Side-chain changes in a minibinder against a yeast 25S rRNA methyltransferase

The binder covers a surface of β-strands and adjoining loops on the 25S rRNA adenine-N(1) methyltransferase of Saccharomycetales. Two strands of the 66-residue binder pair with target strands, and its second helix lies across a largely hydrophobic sheet face. All structures and outcomes are computed, not measured, and reflect how a structure prediction model rates each variant's interface.

Target sequence: MILQQDFMKRDLPKSDKEKYNLISCSLVLNFVPSHEERGQMLKRITQFLKKPVASIDKSQQLRLLSSLFLVLPLPCVTNSRYLDKEHLQKIMKSLGFTQTFYHEAKKVAYWIFDWDGKIQRNASFTKKELHSGSNRNNFCITL

Starting binder: DDVRILFFFMNDGGHVFVFDDPSLEKFIEFVLDAFSFSSDSDDDEDDREEYARIFKELLERLRRFR

Design 1. Changing V to Q at position 16, in the binder's second strand, is predicted to boost binding greatly. Both residues pair with the backbone of target Q5, but glutamine also lies against target D6 and hydrogen-bonds to the backbone of target F7. Its longer reach and polar tip probably account for the gain. This becomes the current lead.

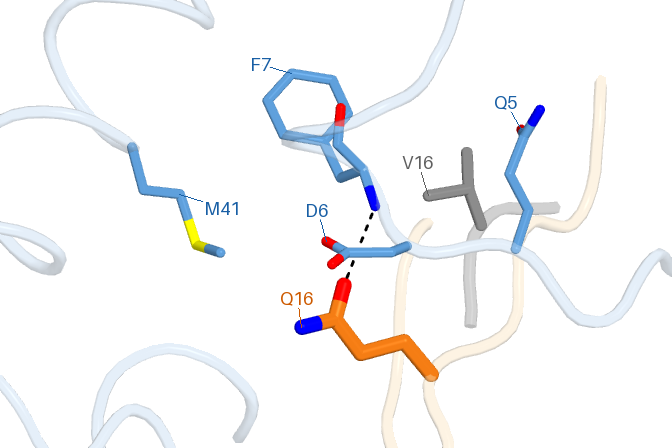
V to Q at position 16 near target Q5, D6 and F7, with the old side chain gray, the new one orange and target residues blue. Throughout, dashed lines are the polar contacts of just the one model drawn; the text goes by what most predictions agree on, which may be fewer bonds.

Design 2. With D to Y at loop position 40, predicted affinity holds steady. Aspartate only grazes target K107, whereas tyrosine rests on target L27, P73 and V108. Losses elsewhere, including hydrogen bonds from binder Y51 to target S24 and S26, may offset this. The change is not kept.

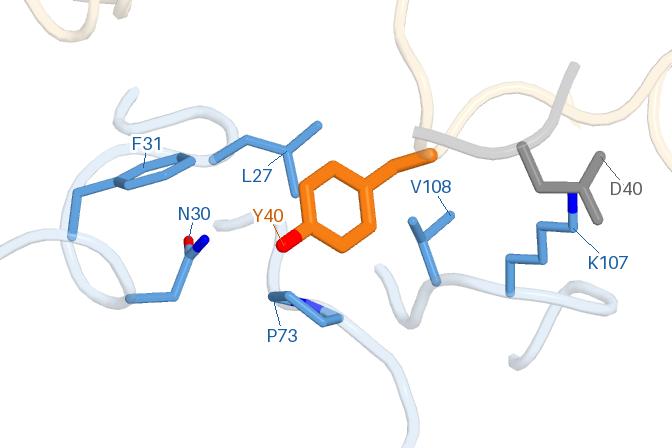
D to Y at position 40, with target L27, P73, K107 and V108.

Design 3. F to I at position 8, in the first strand, ranks higher and is carried forward. Isoleucine keeps the ring's contacts with target F7, I23 and V28, gives up C25, M41 and I45, and extends backbone pairing to target S26. A smaller aliphatic side chain may let the strands fit together better.

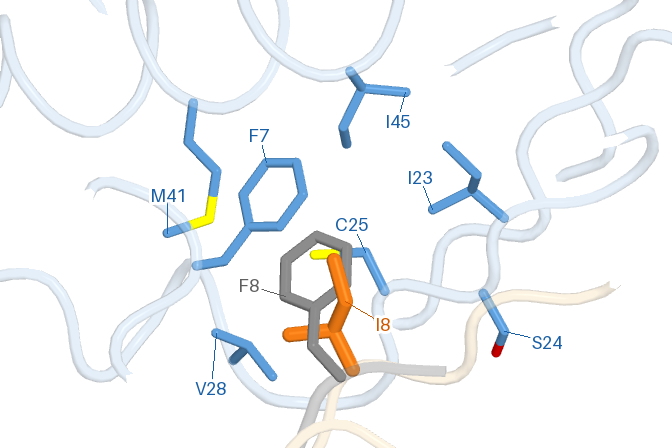
F to I at position 8, with target F7, I23, V28 and M41.

Design 4. F to H at position 27 in the first helix, together with F to L at position 65 in the second, comes out behind in the prediction. Histidine loses phenylalanine's hold on target L22 and S24, while leucine keeps target R63 and L65 but loses L64. Either loss of packing could be responsible, and both changes are dropped.

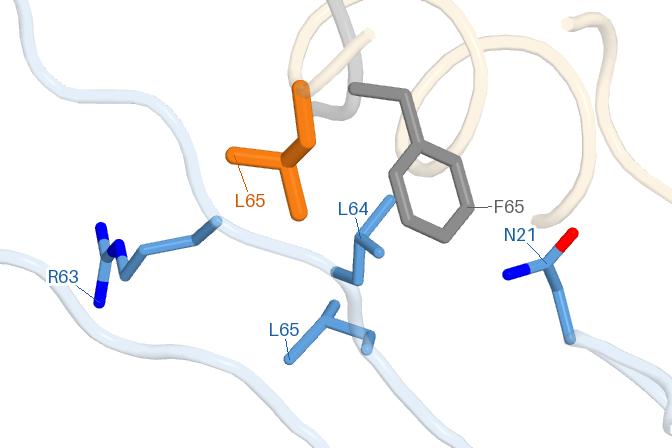
F to L at position 65, with target R63, L64 and L65.

Design 5. I to L at position 8 ranks level with the current lead, so isoleucine stays. Leucine still meets target F7 and I23, trades V28 for C25, and lacks the backbone bond to S26. This suggests that aliphatic shape mattered more in design 3 than that bond did.

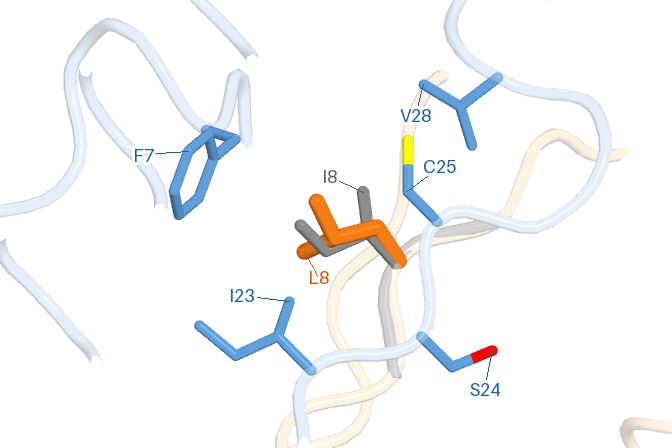
I to L at position 8, with target F7, I23, C25 and V28.

Design 6. With L to Q at position 6 in the first strand and F to L at loop position 35, the design is less likely to bind, by the model. Glutamine retains target F7 and Y20 and adds a hydrogen bond to R10, but nearby binder R4 loses its bonds to the backbone of target E18 and K19. Residue 35 leaves target F69, V71 and Y110 for L27. The effects cannot be separated, and neither change is kept.

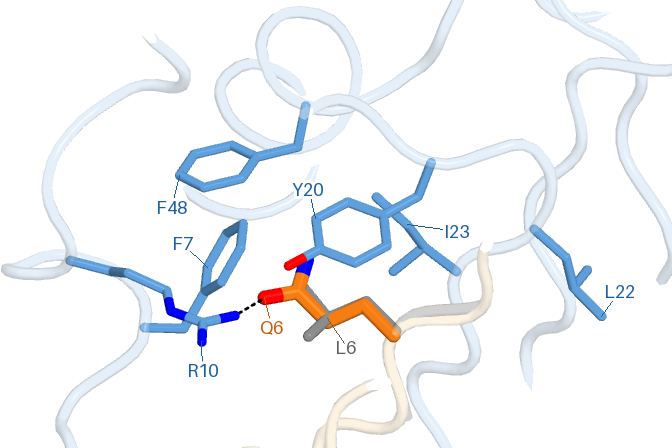
L to Q at position 6, with target F7, R10 and Y20.

Design 7. D to Y at position 47 and F to N at position 65, both in the second helix, raise predicted affinity and give a new lead. Aspartate only brushes target K106, while tyrosine lies along target A105, K107 and V108 and hydrogen-bonds to the K107 backbone. Asparagine keeps target R63 and L65 but loses L64. The contacts point to tyrosine, though this pair alone cannot assign credit.

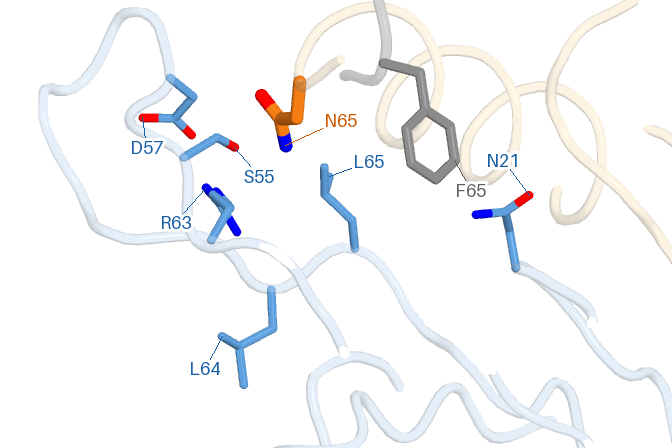
F to N at position 65, with target R63, L64 and L65.

Design 8. R to K at position 4, in the first strand, leaves predicted binding unchanged and is not adopted. Arginine hydrogen-bonds to the backbone of target K17, E18 and K19, and lysine reaches only K17. Strand pairing and contact with target Y20 persist, so the extra bonds appear dispensable.

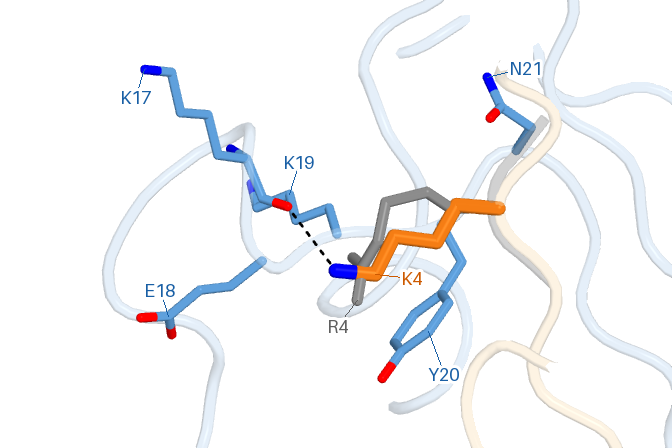
R to K at position 4, with target K17, E18, K19 and Y20.

Design 9. F to Q at position 9 in the first strand, combined with F to L at loop position 37, ranks lower. Glutamine exchanges packing against target I2 for a hydrogen bond to the S26 backbone, and residue 37 loses touch with target L27 and V71. Either ring may matter, and the current lead keeps both.

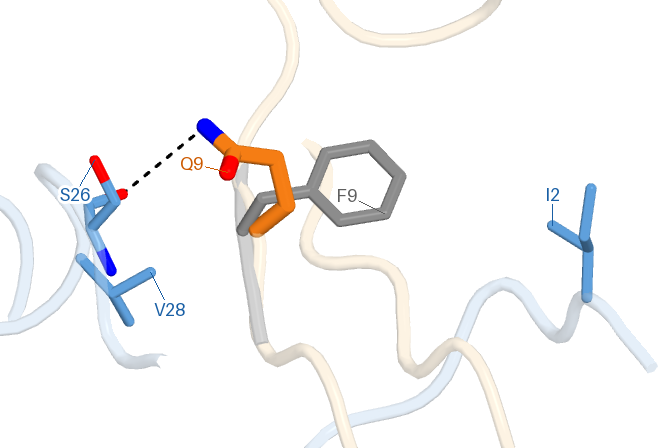
F to Q at position 9, with target I2, S26 and V28.

Design 10. I to F at position 5, in the first strand, comes out ahead in the prediction and becomes the current lead. Both residues sit against target L22, and binder L58 now meets target S67. The ring may cover L22 more fully, but the contacts do not clearly explain the gain.

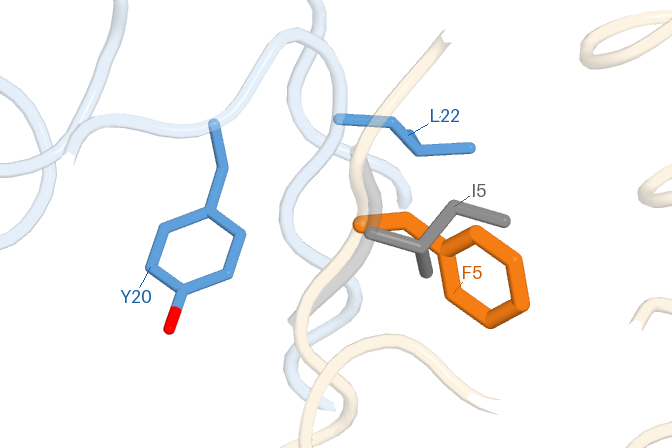
I to F at position 5, with target Y20 and L22.

Design 11. With V to R at position 18, in the second strand, predicted affinity falls sharply. Backbone pairing with target L3 survives, and arginine adds packing and a hydrogen bond to target Q5. However, it brings a positive charge close to target R10, and repulsion probably outweighs those additions. Valine stays.

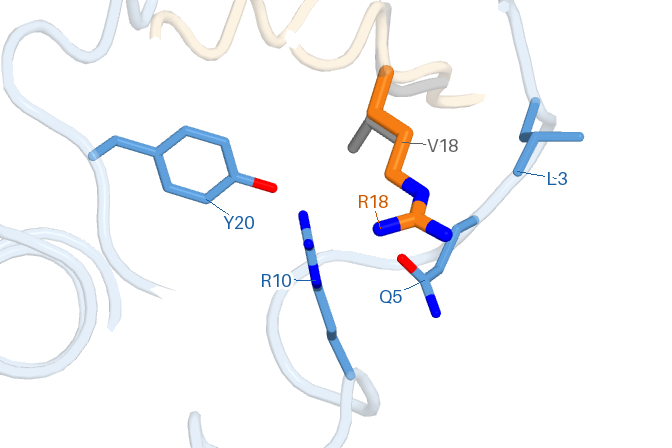
V to R at position 18, with target L3, Q5 and R10.

Design 12. Y to E at position 47 is predicted to diminish binding and is set aside. Glutamate still touches target K107 and bonds to its backbone, but loses A105, V108 and Y110. Made alone, this change supports a role for tyrosine in design 7: even beside lysines, this target loop seems to prefer a ring to a negative charge.

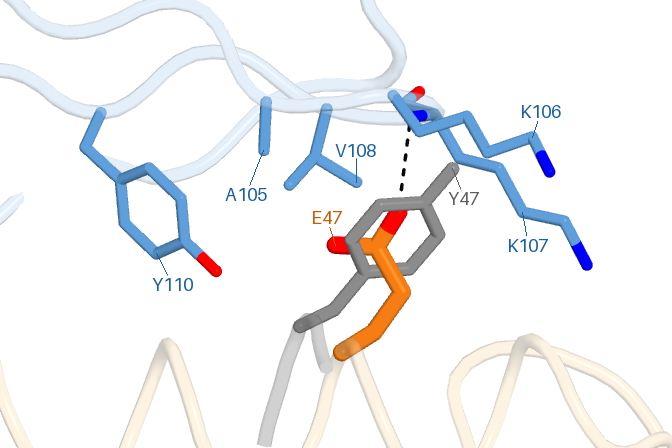
Y to E at position 47, with target A105, K107, V108 and Y110.

Design 13. F to L at position 7, in the first strand, ranks far lower. Phenylalanine covers target S24 and S26, whereas leucine scarcely reaches S24. These small serines probably leave a space that takes a large side chain to fill, and phenylalanine is retained.

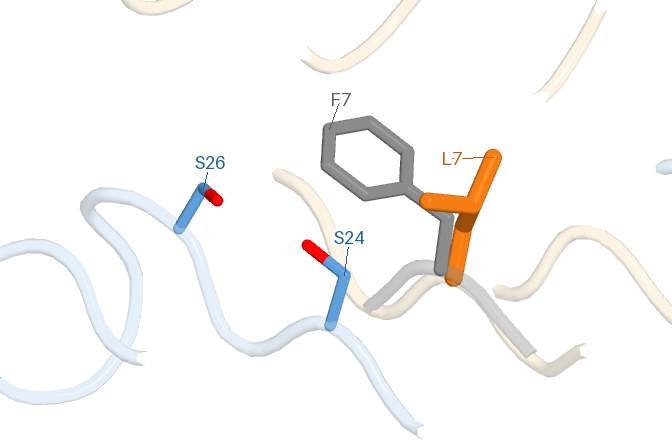
F to L at position 7, with target S24 and S26.

Design 14. R to N at position 66, the binder's last residue, comes out even in the prediction. Arginine has no lasting partner, while asparagine touches target L64 and hydrogen-bonds to the L65 backbone. Contacts at a presumably mobile chain end may be worth little. The current lead stands.

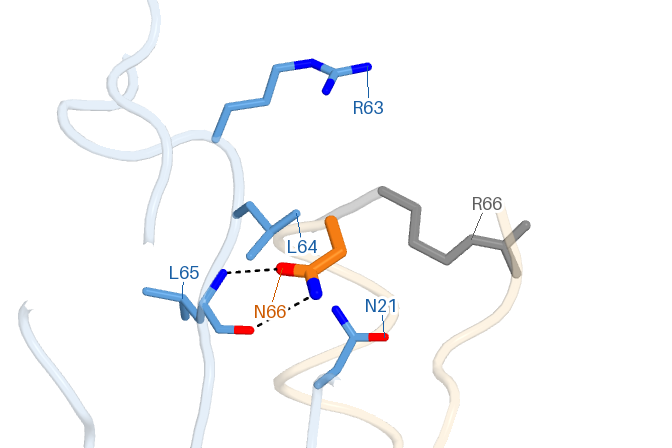
R to N at position 66, with target L64 and L65.

Design 15. F to L at position 9 makes the design much less likely to bind, by the model, and is discarded. Leucine loses target I2 and only skims S26 and V28, and binder F17 also parts from I2. As with glutamine in design 9, the replacement seems unable to match the ring's reach.

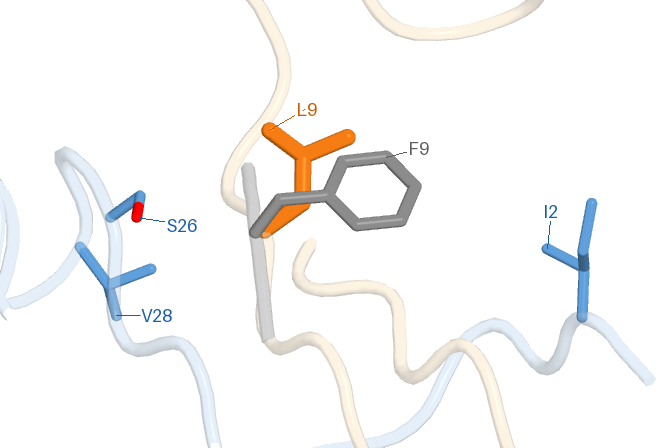
F to L at position 9, with target I2, S26 and V28.

Design 16. F to Q at position 55, in the second helix, is predicted to diminish binding greatly. Glutamine stays on target F69 and gains a hydrogen bond to S24, but loses L22. An amide is costly to bury, and the new bond probably cannot repay the lost hydrophobic packing. Phenylalanine remains.

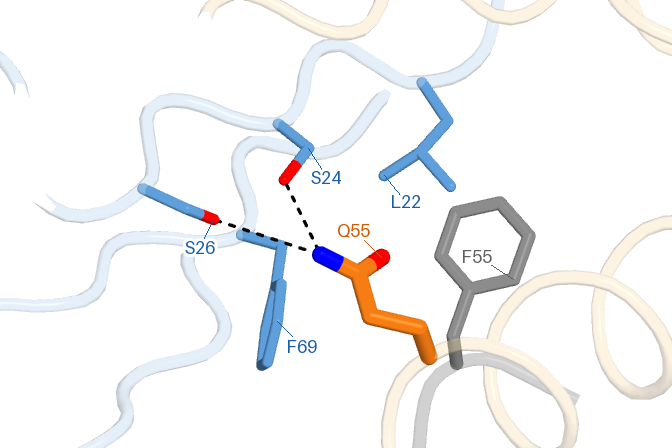
F to Q at position 55, with target L22, S24 and F69.

Design 17. F to M at position 17, in the second strand, ranks about the same and is not kept. Methionine preserves contact with target L3 and Q4 but not I2. A flexible hydrophobic side chain appears sufficient here, perhaps because other binder rings still cover I2.

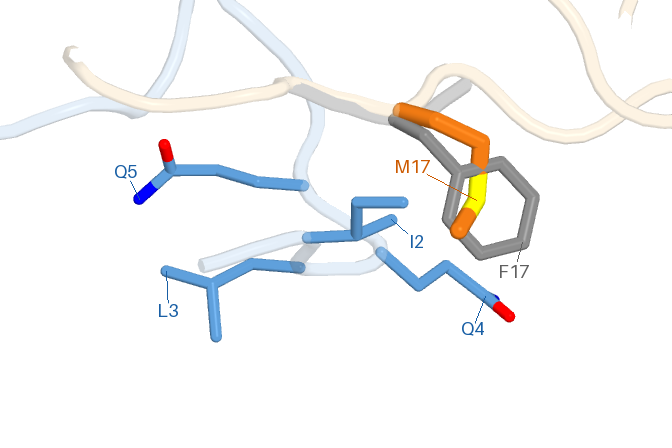
F to M at position 17, with target I2, L3 and Q4.

Design 18. D to G at position 20, in the second strand, comes out far behind in the prediction and is dropped. Backbone pairing with target M1 remains, but the salt bridge to target R10 disappears, as do the hydrogen bond and packing with target Y20. Those losses probably explain the fall, and glycine may also loosen the strand.

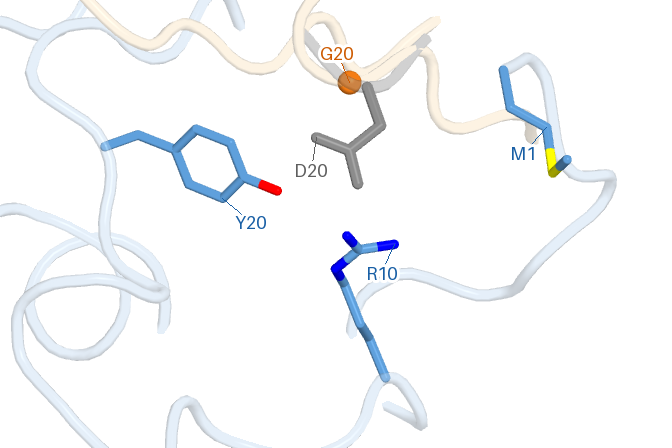
D to G at position 20, with target M1, R10 and Y20.

Design 10 is the best overall and ranks far above the start in predicted binding. It carries I to F at position 5, F to I at 8, V to Q at 16, D to Y at 47 and F to N at 65.

Final binder: DDVRFLFIFMNDGGHQFVFDDPSLEKFIEFVLDAFSFSSDSDDDEDYREEYARIFKELLERLRRNR

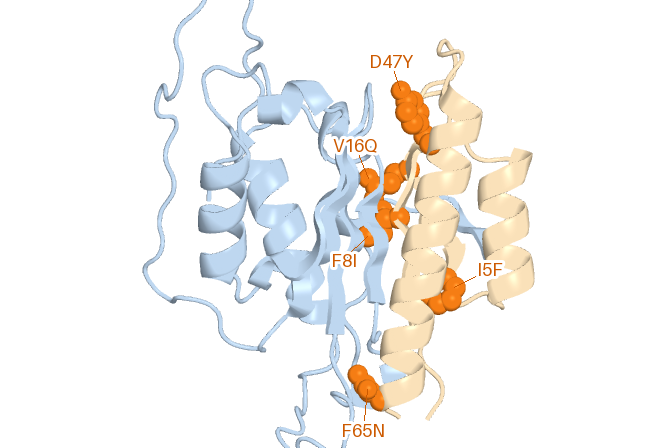
The final complex, with the target pale blue, the binder pale orange and side chains that differ from the start as orange spheres.

The predictions favor a binder whose strands pair with target M1 to Q5 and N21 to S26. In the first strand they favor phenylalanine at binder positions 5, 7 and 9, facing target L22, the serines S24 and S26, and I2 respectively, with isoleucine or leucine at 8. In the second they favor glutamine at 16 to reach the target backbone, valine over arginine at 18, and aspartate at 20 to engage target R10 and Y20. The second helix does best with tyrosine at 47 against target A105, K107 and V108, and phenylalanine at 55 over target L22 and F69. Binder positions 4, 17, 40 and 66 tolerate the changes tried. The predictions disfavor added positive charge beside target R10, loss of the aspartate at 20, and smaller or more polar replacements for the rings at 7, 9, 47 and 55, even when these offer a new hydrogen bond.